# Nanobody substitutions against ribosomal protein bS20

The target was small ribosomal subunit protein bS20 from Lentisphaerota.

Target sequence: MPNTPSAKKRLRSDVRRRFINRAHKSRVKTSEQRLTTAIEAADADAAKAALVVCFAELDRAAKHGTIHKNKADRKKQRLSLRVNKLA

Starting nanobody, numbered sequentially along the chain: QVQLQESGGGLVQAGGSLRLSCTTSGFTDDDYSDSWFRQAPGEEREFVGEIDKEGLGTRYADSVKGRFTISRDNAKNTFYLQMNSLKTEDTAVYYCARWDFWGPPGDGLEAYDPWGQGTQVTVSS

Structure prediction before any mutation:
């Protein structure tokens, strides 16, 4: 129950943060879906292009503090492994 | 709502083996990794190892490399910790925990949610 100025400010910041997180989550998930589609089609060129977009969205999310850099780095490594298996 | 439950703990002699299970329930479409931690009396929880959602990658603390193996069976919603060559210093409560890619912000233990309730492993000499 937020009934102090600090608690009310924190509640509004939490709502704004959740909106920003959903936006970054949507962009990252969309880019990953496009990558998955390219991988399933065995289209290495499309997969490499989609991977670049995934990296950009992950870096943007990390820059804005939506995820920690180490989460972004782990995800990039895992996505790269998926693409490398096409060769 | 995702939930985790450990099982398989018990008493074992040094040099022995034990396999722990962590059953997951609930649904998420988020990416995640699942981890084992342990806590000896009077110590902080320490990372043991992790496995990614697909089971393609694992990572281990140096103190358990070569002795412990993490695997998963996603058809059973379960991941495992196979502990071989157990030592008395492996005595601890073992916890499973999830690191949801979109979960709580932060580093360290606060980044994991949910946690299991723990299972005791006791290694006697």
């Amino acid at each position: 129950m937020p009934n102090t100025p600090s608690a009310k400010k924190r509640l509004r910041s939490d709502v704004r943060r959740r909106f920003i997180n959903r936006a970054h989550k949507s962009r990252v998930k969309t880019s990953e879906q496009r990558l998955t589609t390219a991988i399933e089609a065995a289209d290495a060129d499309a997969a490499k292009a989609a991977l670049v977009v995934c990296f950009a969205e992950l870096d943007r999310a990390a820059k804005h503090g939506t995820i920690h850099k180490n989460k972004a780095d782990r995800k990039k490594q895992r996505l790269s492994l998926r693409v490398n298996k096409l060769a | 709502q995702v939930q985790l439950q450990e099982s398989g703990g018990g008493l074992v002699q040094a040099g022995g083996s034990l396999r722990l299970s962590c059953t997951t329930s609930g649904f998420t479409d988020d990416d995640y990794s699942d981890s084992w931690f342990r806590q000896a009396p009077g110590e902080e929880r320490e990372f043991v190892g992790e496995i990614d959602k697909e089971g393609l990658g694992t990572r281990y603390a140096d103190s358990v490399k070569g002795r412990f193996t993490i695997s998963r069976d996603n058809a059973k919603n379960t991941f495992y910790l196979q502990m071989n060559s157990l030592k008395t210093e492996d005595t601890a409560v073992y916890y499973c925990a999830r690191w949801d890619f979109w979960g709580p912000p932060g580093d360290g233990l606060e980044a994991y949610d949910p946690w299991g309730q723990g299972t005791q492993v006791t290694v006697s000499s």

All structures and binding effects described here were computed, and none was measured experimentally.

## Trial 1: S33E, L109E, A111G

Binder S33 in CDR1 grazed target R74, while L109 and A111 in CDR3 had no lasting contact. Against the starting design, which served as the baseline, predicted binding was indistinguishable, and the substitutions were dropped. E33 formed salt bridges with target R74 and R78, but those from binder D29 to target K29 and binder D31 to R78 disappeared, perhaps cancelling the gain.

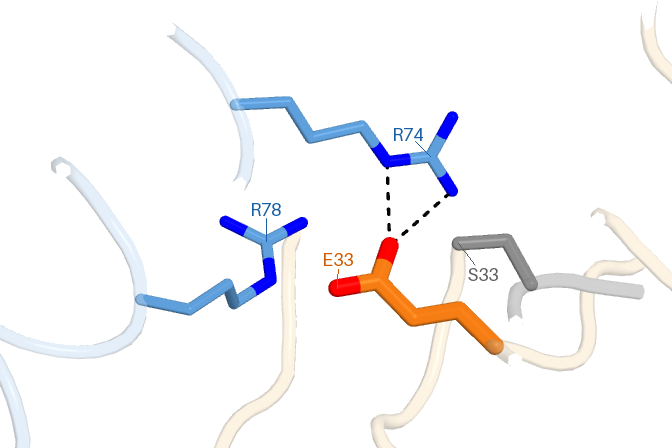
S33E with target R74 and R78, showing the old side chain in gray, the new in orange and target residues in blue. Throughout, dashed lines are the polar contacts of just the one model drawn; the discussion ignores those that don't recur across predictions.

## Trial 2: Y32L, E50A

Binder Y32 in CDR1 brushed target R78, and E50 in CDR2 formed a salt bridge with target R74. The predicted effect on binding was negative, so the baseline stayed. The variant could not be placed reliably. Losing the acid beside R74 was a plausible cause, though neither substitution was tested alone.

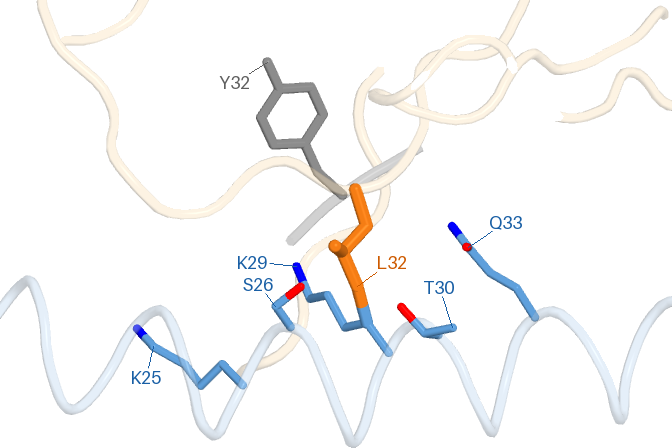
Y32L with target K25, S26, K29, T30 and Q33, the old binder overlaid on the new pose.

## Trial 3: E54D, W99T, F101W

Binder E54 in CDR2 paired with target R78. In CDR3, W99 lay against target N70, K71 and R74, and F101 against target L58, I67, K71 and K75. The substitutions made the nanobody bind worse in the model and were discarded. No dependable pose emerged. Tryptophan may have been too large for the F101 site, but its effect was not isolated.

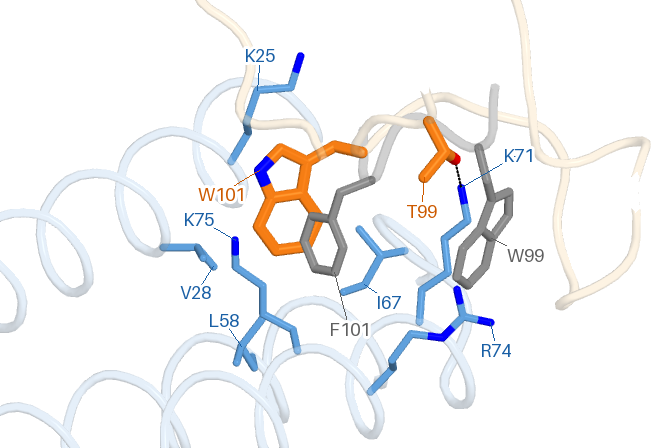
F101W and W99T with target residues including L58, I67, K71, R74 and K75.

## Trial 4: E54D, W99D

These substitutions shortened the binder acid facing target R78 and replaced the ring resting on target N70, K71 and R74. Predicted binding was superior, and the variant became the baseline. D99 formed salt bridges with K71 and R74, D54 switched to target R82, and binder E50 and L56 gained contact with R78 and R82, respectively. Better charge pairing along this basic helix may have helped, though neither substitution could be credited separately.

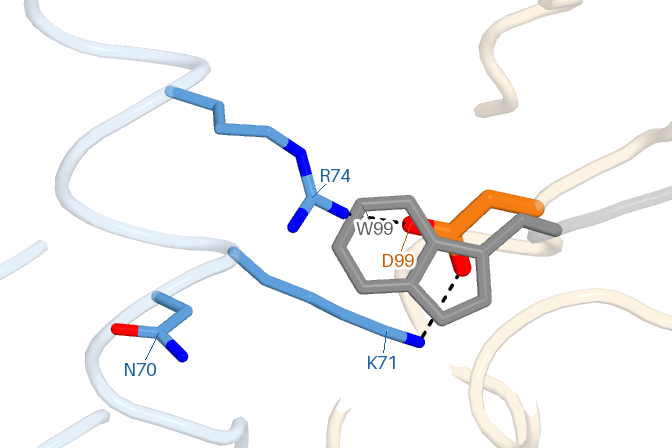
W99D with target N70, K71 and R74.

## Trial 5: S33D, D100E, A111V

Binder S33 and A111 lightly touched target R78 and K71, respectively, and D100 made a backbone hydrogen bond to K71. The computed effect was neutral, leaving the baseline unchanged. E100 kept that bond, as expected of a backbone contact. D33 paired with target R74 and R78, but binder D30 lost its salt bridges to target K25 and K29, suggesting an even trade.

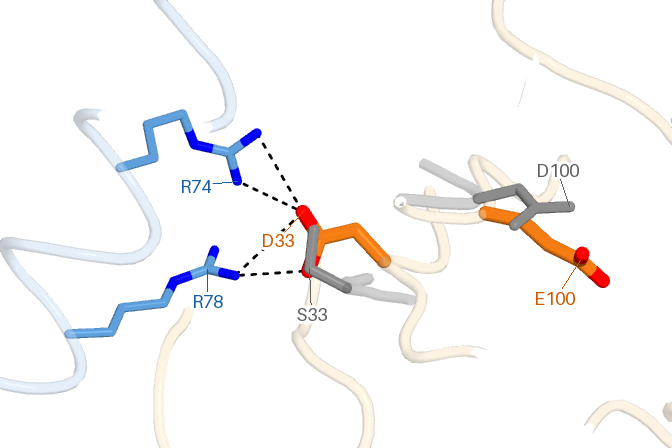
S33D and D100E with target R74 and R78.

## Trial 6: R59D

Binder R59 in CDR2 rested against target R74 and Q77, close to the like charges of R74 and R78. Reversing its charge weakened predicted binding, so arginine stayed. D59 made no stable contact, binder E50 lost target R78, and binder D54 lost its bridge to target R82. The long arginine's packing apparently outweighed any repulsion.

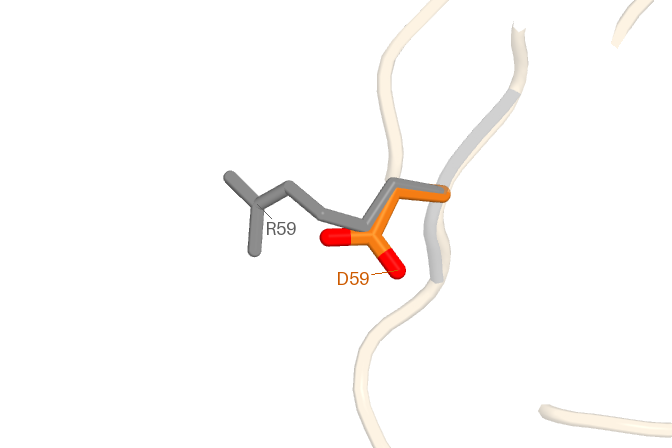
R59D with the old binder overlaid on the new pose and no target residue near enough to draw.

## Trial 7: G57K, R59L

Binder G57 in CDR2 skimmed target R78 and R82, while R59 leaned on target R74 and Q77. The variant's modelled binding was inferior to the baseline's, and it was set aside. Its placement was uncertain. A lysine facing arginines, the loss of R59's packing, or both could have been responsible.

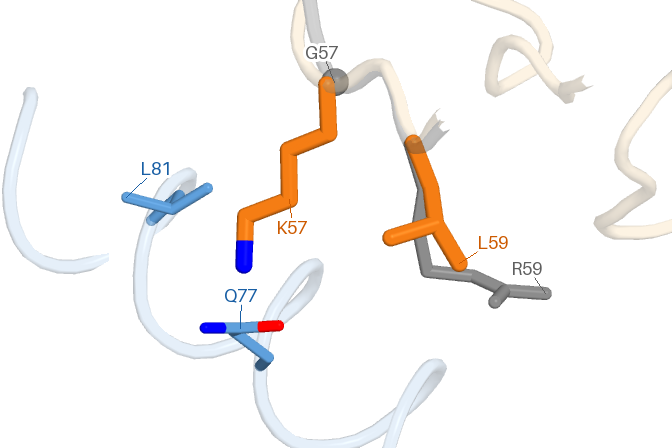
R59L and G57K with target Q77 and L81, the old binder overlaid on the new pose.

## Trial 8: D31K, T58Y

Binder D31 formed a salt bridge with target K75 while lying near the acidic target E32. Binder T58 made marginal contact with target R78 and L81. The predicted effect was strongly negative, and neither substitution was kept. No reliable pose was found. Lysine may have turned attraction to K75 into repulsion, although the bulky tyrosine could also have contributed.

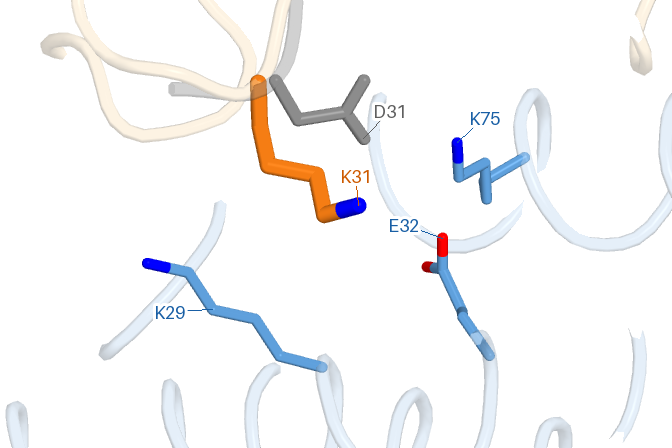
D31K with target K29, E32 and K75.

## Trial 9: S33D

Binder S33, which only grazed target R78, was changed alone. The nanobody was predicted to bind about as before, so serine stayed. D33 bridged to target R74 and R78, and binder D29 regained target K29, but binder D54 and L56 lost their hold on target R82. As in trials 1 and 5, an acid here seemed merely to redistribute contacts.

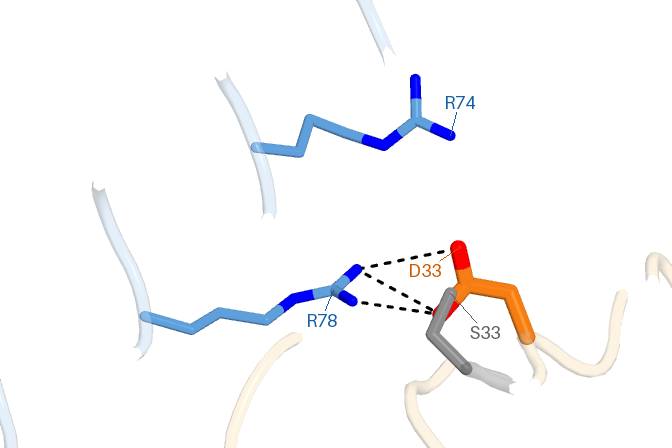
S33D with target R74 and R78.

## Trial 10: S33A, G57V

Binder S33 and G57 both brushed target R78, and G57 also reached target R82. Predicted binding was inferior to that of the baseline, which was retained. A33 remained peripheral, while V57 packed against target R78 and L81. Binder E50 and D52 lost their packing against R78, and D54 its bridge to R82, so the branched valine may have gained contact at its neighbours' expense.

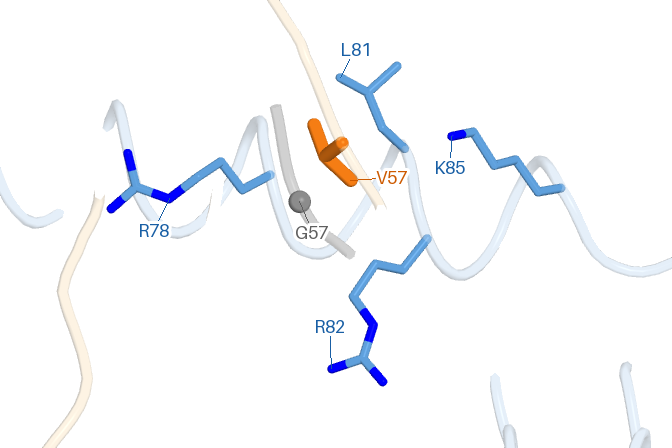
G57V with target R78, L81, R82 and K85.

## Trial 11: E50Y, D99Y, F101R

Binder E50 paired with target R74 and R78, and D99 with target K71 and R74, while F101 covered the patch around target L58 and I67. The computed effect was strongly negative, and the baseline stood. The variant had no trustworthy pose. Removing acids while driving a positive charge into a hydrophobic site edged by lysines probably suited this surface poorly.

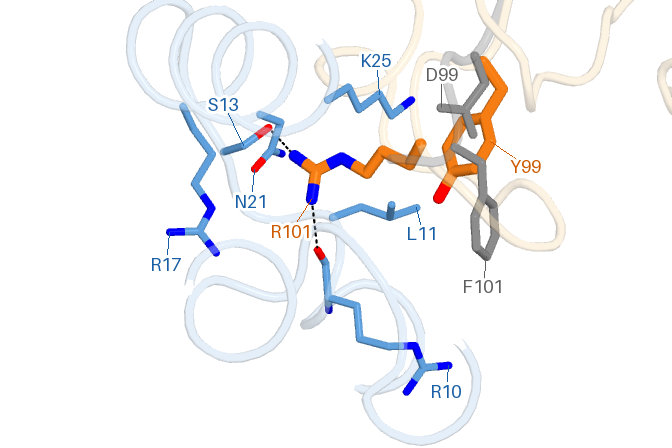
F101R and D99Y with target R10, L11, S13, R17, N21 and K25, the old binder overlaid on the new pose.

## Trial 12: L56F, F101W, P104N

Binder L56 lay against target R82, F101 sat among target L58, I67, K71 and K75, and P104 just reached K71. The substitutions worsened modelled binding and were dropped. The pose was unresolved. As in trial 3, tryptophan may have crowded the F101 site, but other substitutions again accompanied it.

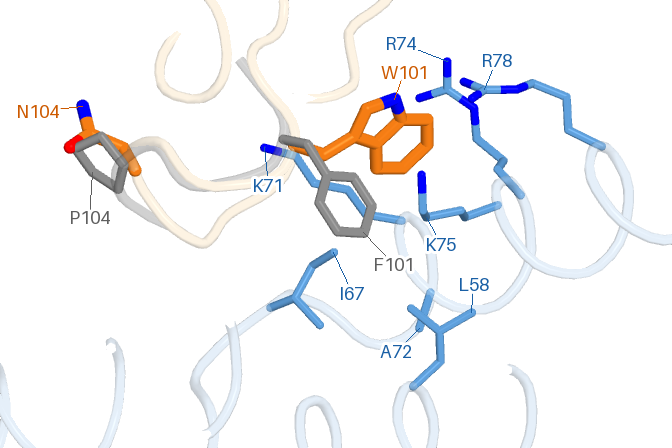
F101W and P104N with target residues including L58, I67, K71 and K75.

## Trial 13: D99K

Binder D99 packed against target K71 and formed salt bridges with K71 and R74. Set against the baseline, the variant showed superior predicted binding and replaced it. K99 had no persistent target contact, and the pose shifted. Binder D29, D31 and D52 gained salt bridges to target K29, R78 and R74, respectively, while binder E50 lost R78 and D54 lost target R82. The benefit probably came from this rearrangement, since lysine's own contacts could not explain it. D99's salt bridges had evidently been dispensable.

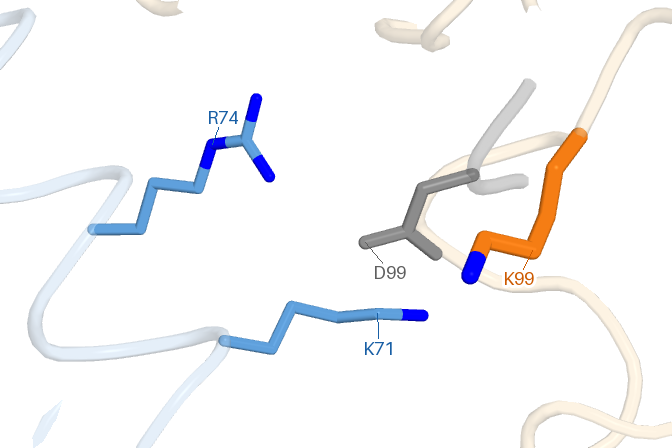
D99K with target K71 and R74.

## Trial 14: G106Y

Binder G106 in CDR3 had no lasting contact with the target. The predicted effect of tyrosine was neutral, and glycine stayed. Binder D100 regained its backbone hydrogen bond to target K71, but Y106 found no steady partner, which likely explained why the added ring mattered little.

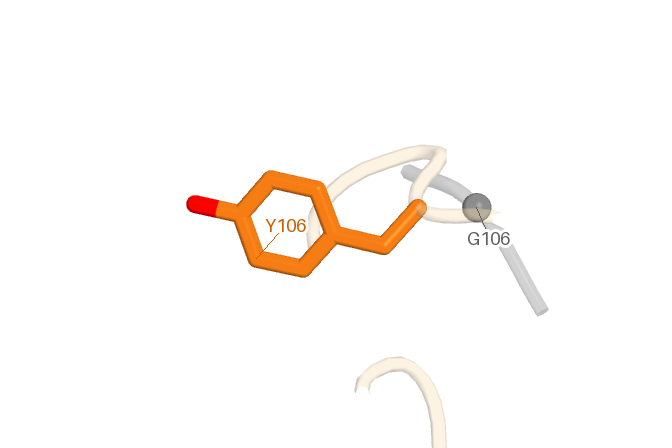
G106Y with no target residue near enough to draw.

## Trial 15: D30N, D54N, L56N

Binder D30 paired with target K25 and K29, D54 now paired with target R78, and L56 rested on target L81. The substitutions made predicted binding far worse and were rejected. The variant could not be positioned with confidence. Neutral, polar asparagine could supply neither salt bridges nor leucine's hydrophobic surface, so several losses may have added up.

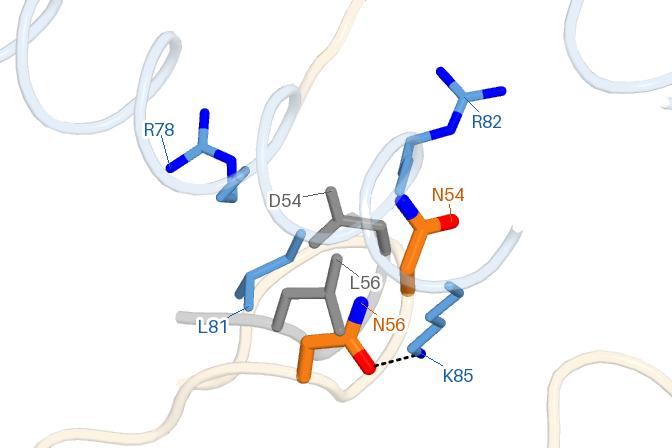
L56N and D54N with target R78, L81, R82 and K85.

## Trial 16: E50D, G57L, T58G

Binder E50 formed a salt bridge with target R74, which G57 and T58 only grazed. Predicted binding was far superior, and the variant became the baseline. D50 kept the bridge and G58 remained marginal. L57 packed against target Q77, R78 and L81, and binder L56 gained target R82. Hydrophobic cover along the helix was a likely contributor, but no substitution was isolated. Valine at 57 had also added packing without a predicted benefit, so shape, neighbours or the shifted pose probably mattered.

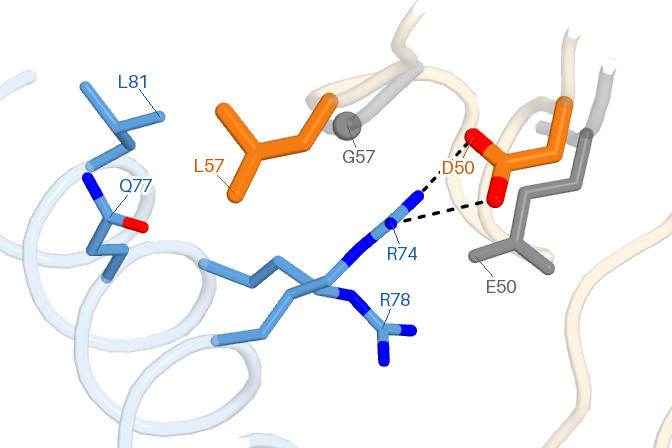
G57L and E50D with target R74, Q77, R78 and L81.

## Combined substitutions: E50D, E54D, G57L, T58G, W99K

The trial 16 design was the best overall. It was predicted to bind far better than the starting nanobody, with a confidently modelled interface.

Final sequence: QVQLQESGGGLVQAGGSLRLSCTTSGFTDDDYSDSWFRQAPGEEREFVGDIDKDGLLGRYADSVKGRFTISRDNAKNTFYLQMNSLKTEDTAVYYCARKDFWGPPGDGLEAYDPWGQGTQVTVSS

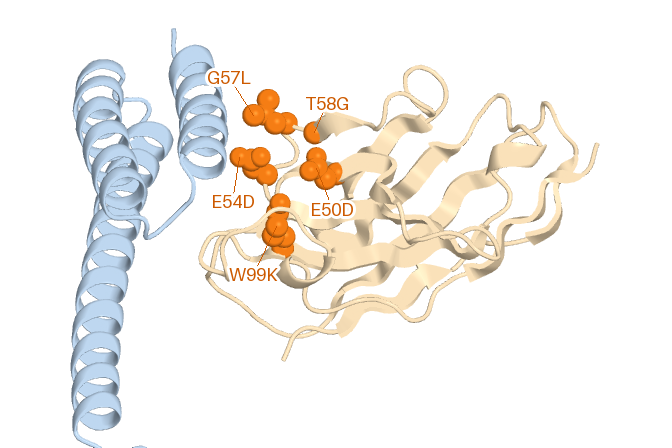
The final complex, with the target in pale blue, the binder in pale orange and side chains differing from the start as orange spheres.

## What the predictions favored

The predictions favored acids facing the target's basic helices. Binder D29 and D30 met target K29, with D30 also reaching K25. Binder D31 met target K75 and R78, and binder D50, D52 and D54 gathered around target R74 and R78.

Hydrophobic side chains carried much of the rest. Binder L56 and L57 covered target Q77, R78, L81 and R82. The aromatic F101 occupied the site at target L58 and I67, and W102 lay against target K25, V28, T66 and I67. Backbone hydrogen bonds tied CDR3 to target K71 and H68.

Charge matching alone was an incomplete guide, since the models preferred arginine to aspartate at binder position 59 and lysine to aspartate at 99. An extra acid at 33 or a ring at 106 brought no predicted gain. The changes to avoid, judged only from combined substitutions, were removing the acids at 30, 31, 50 and 54 and replacing L56 or F101.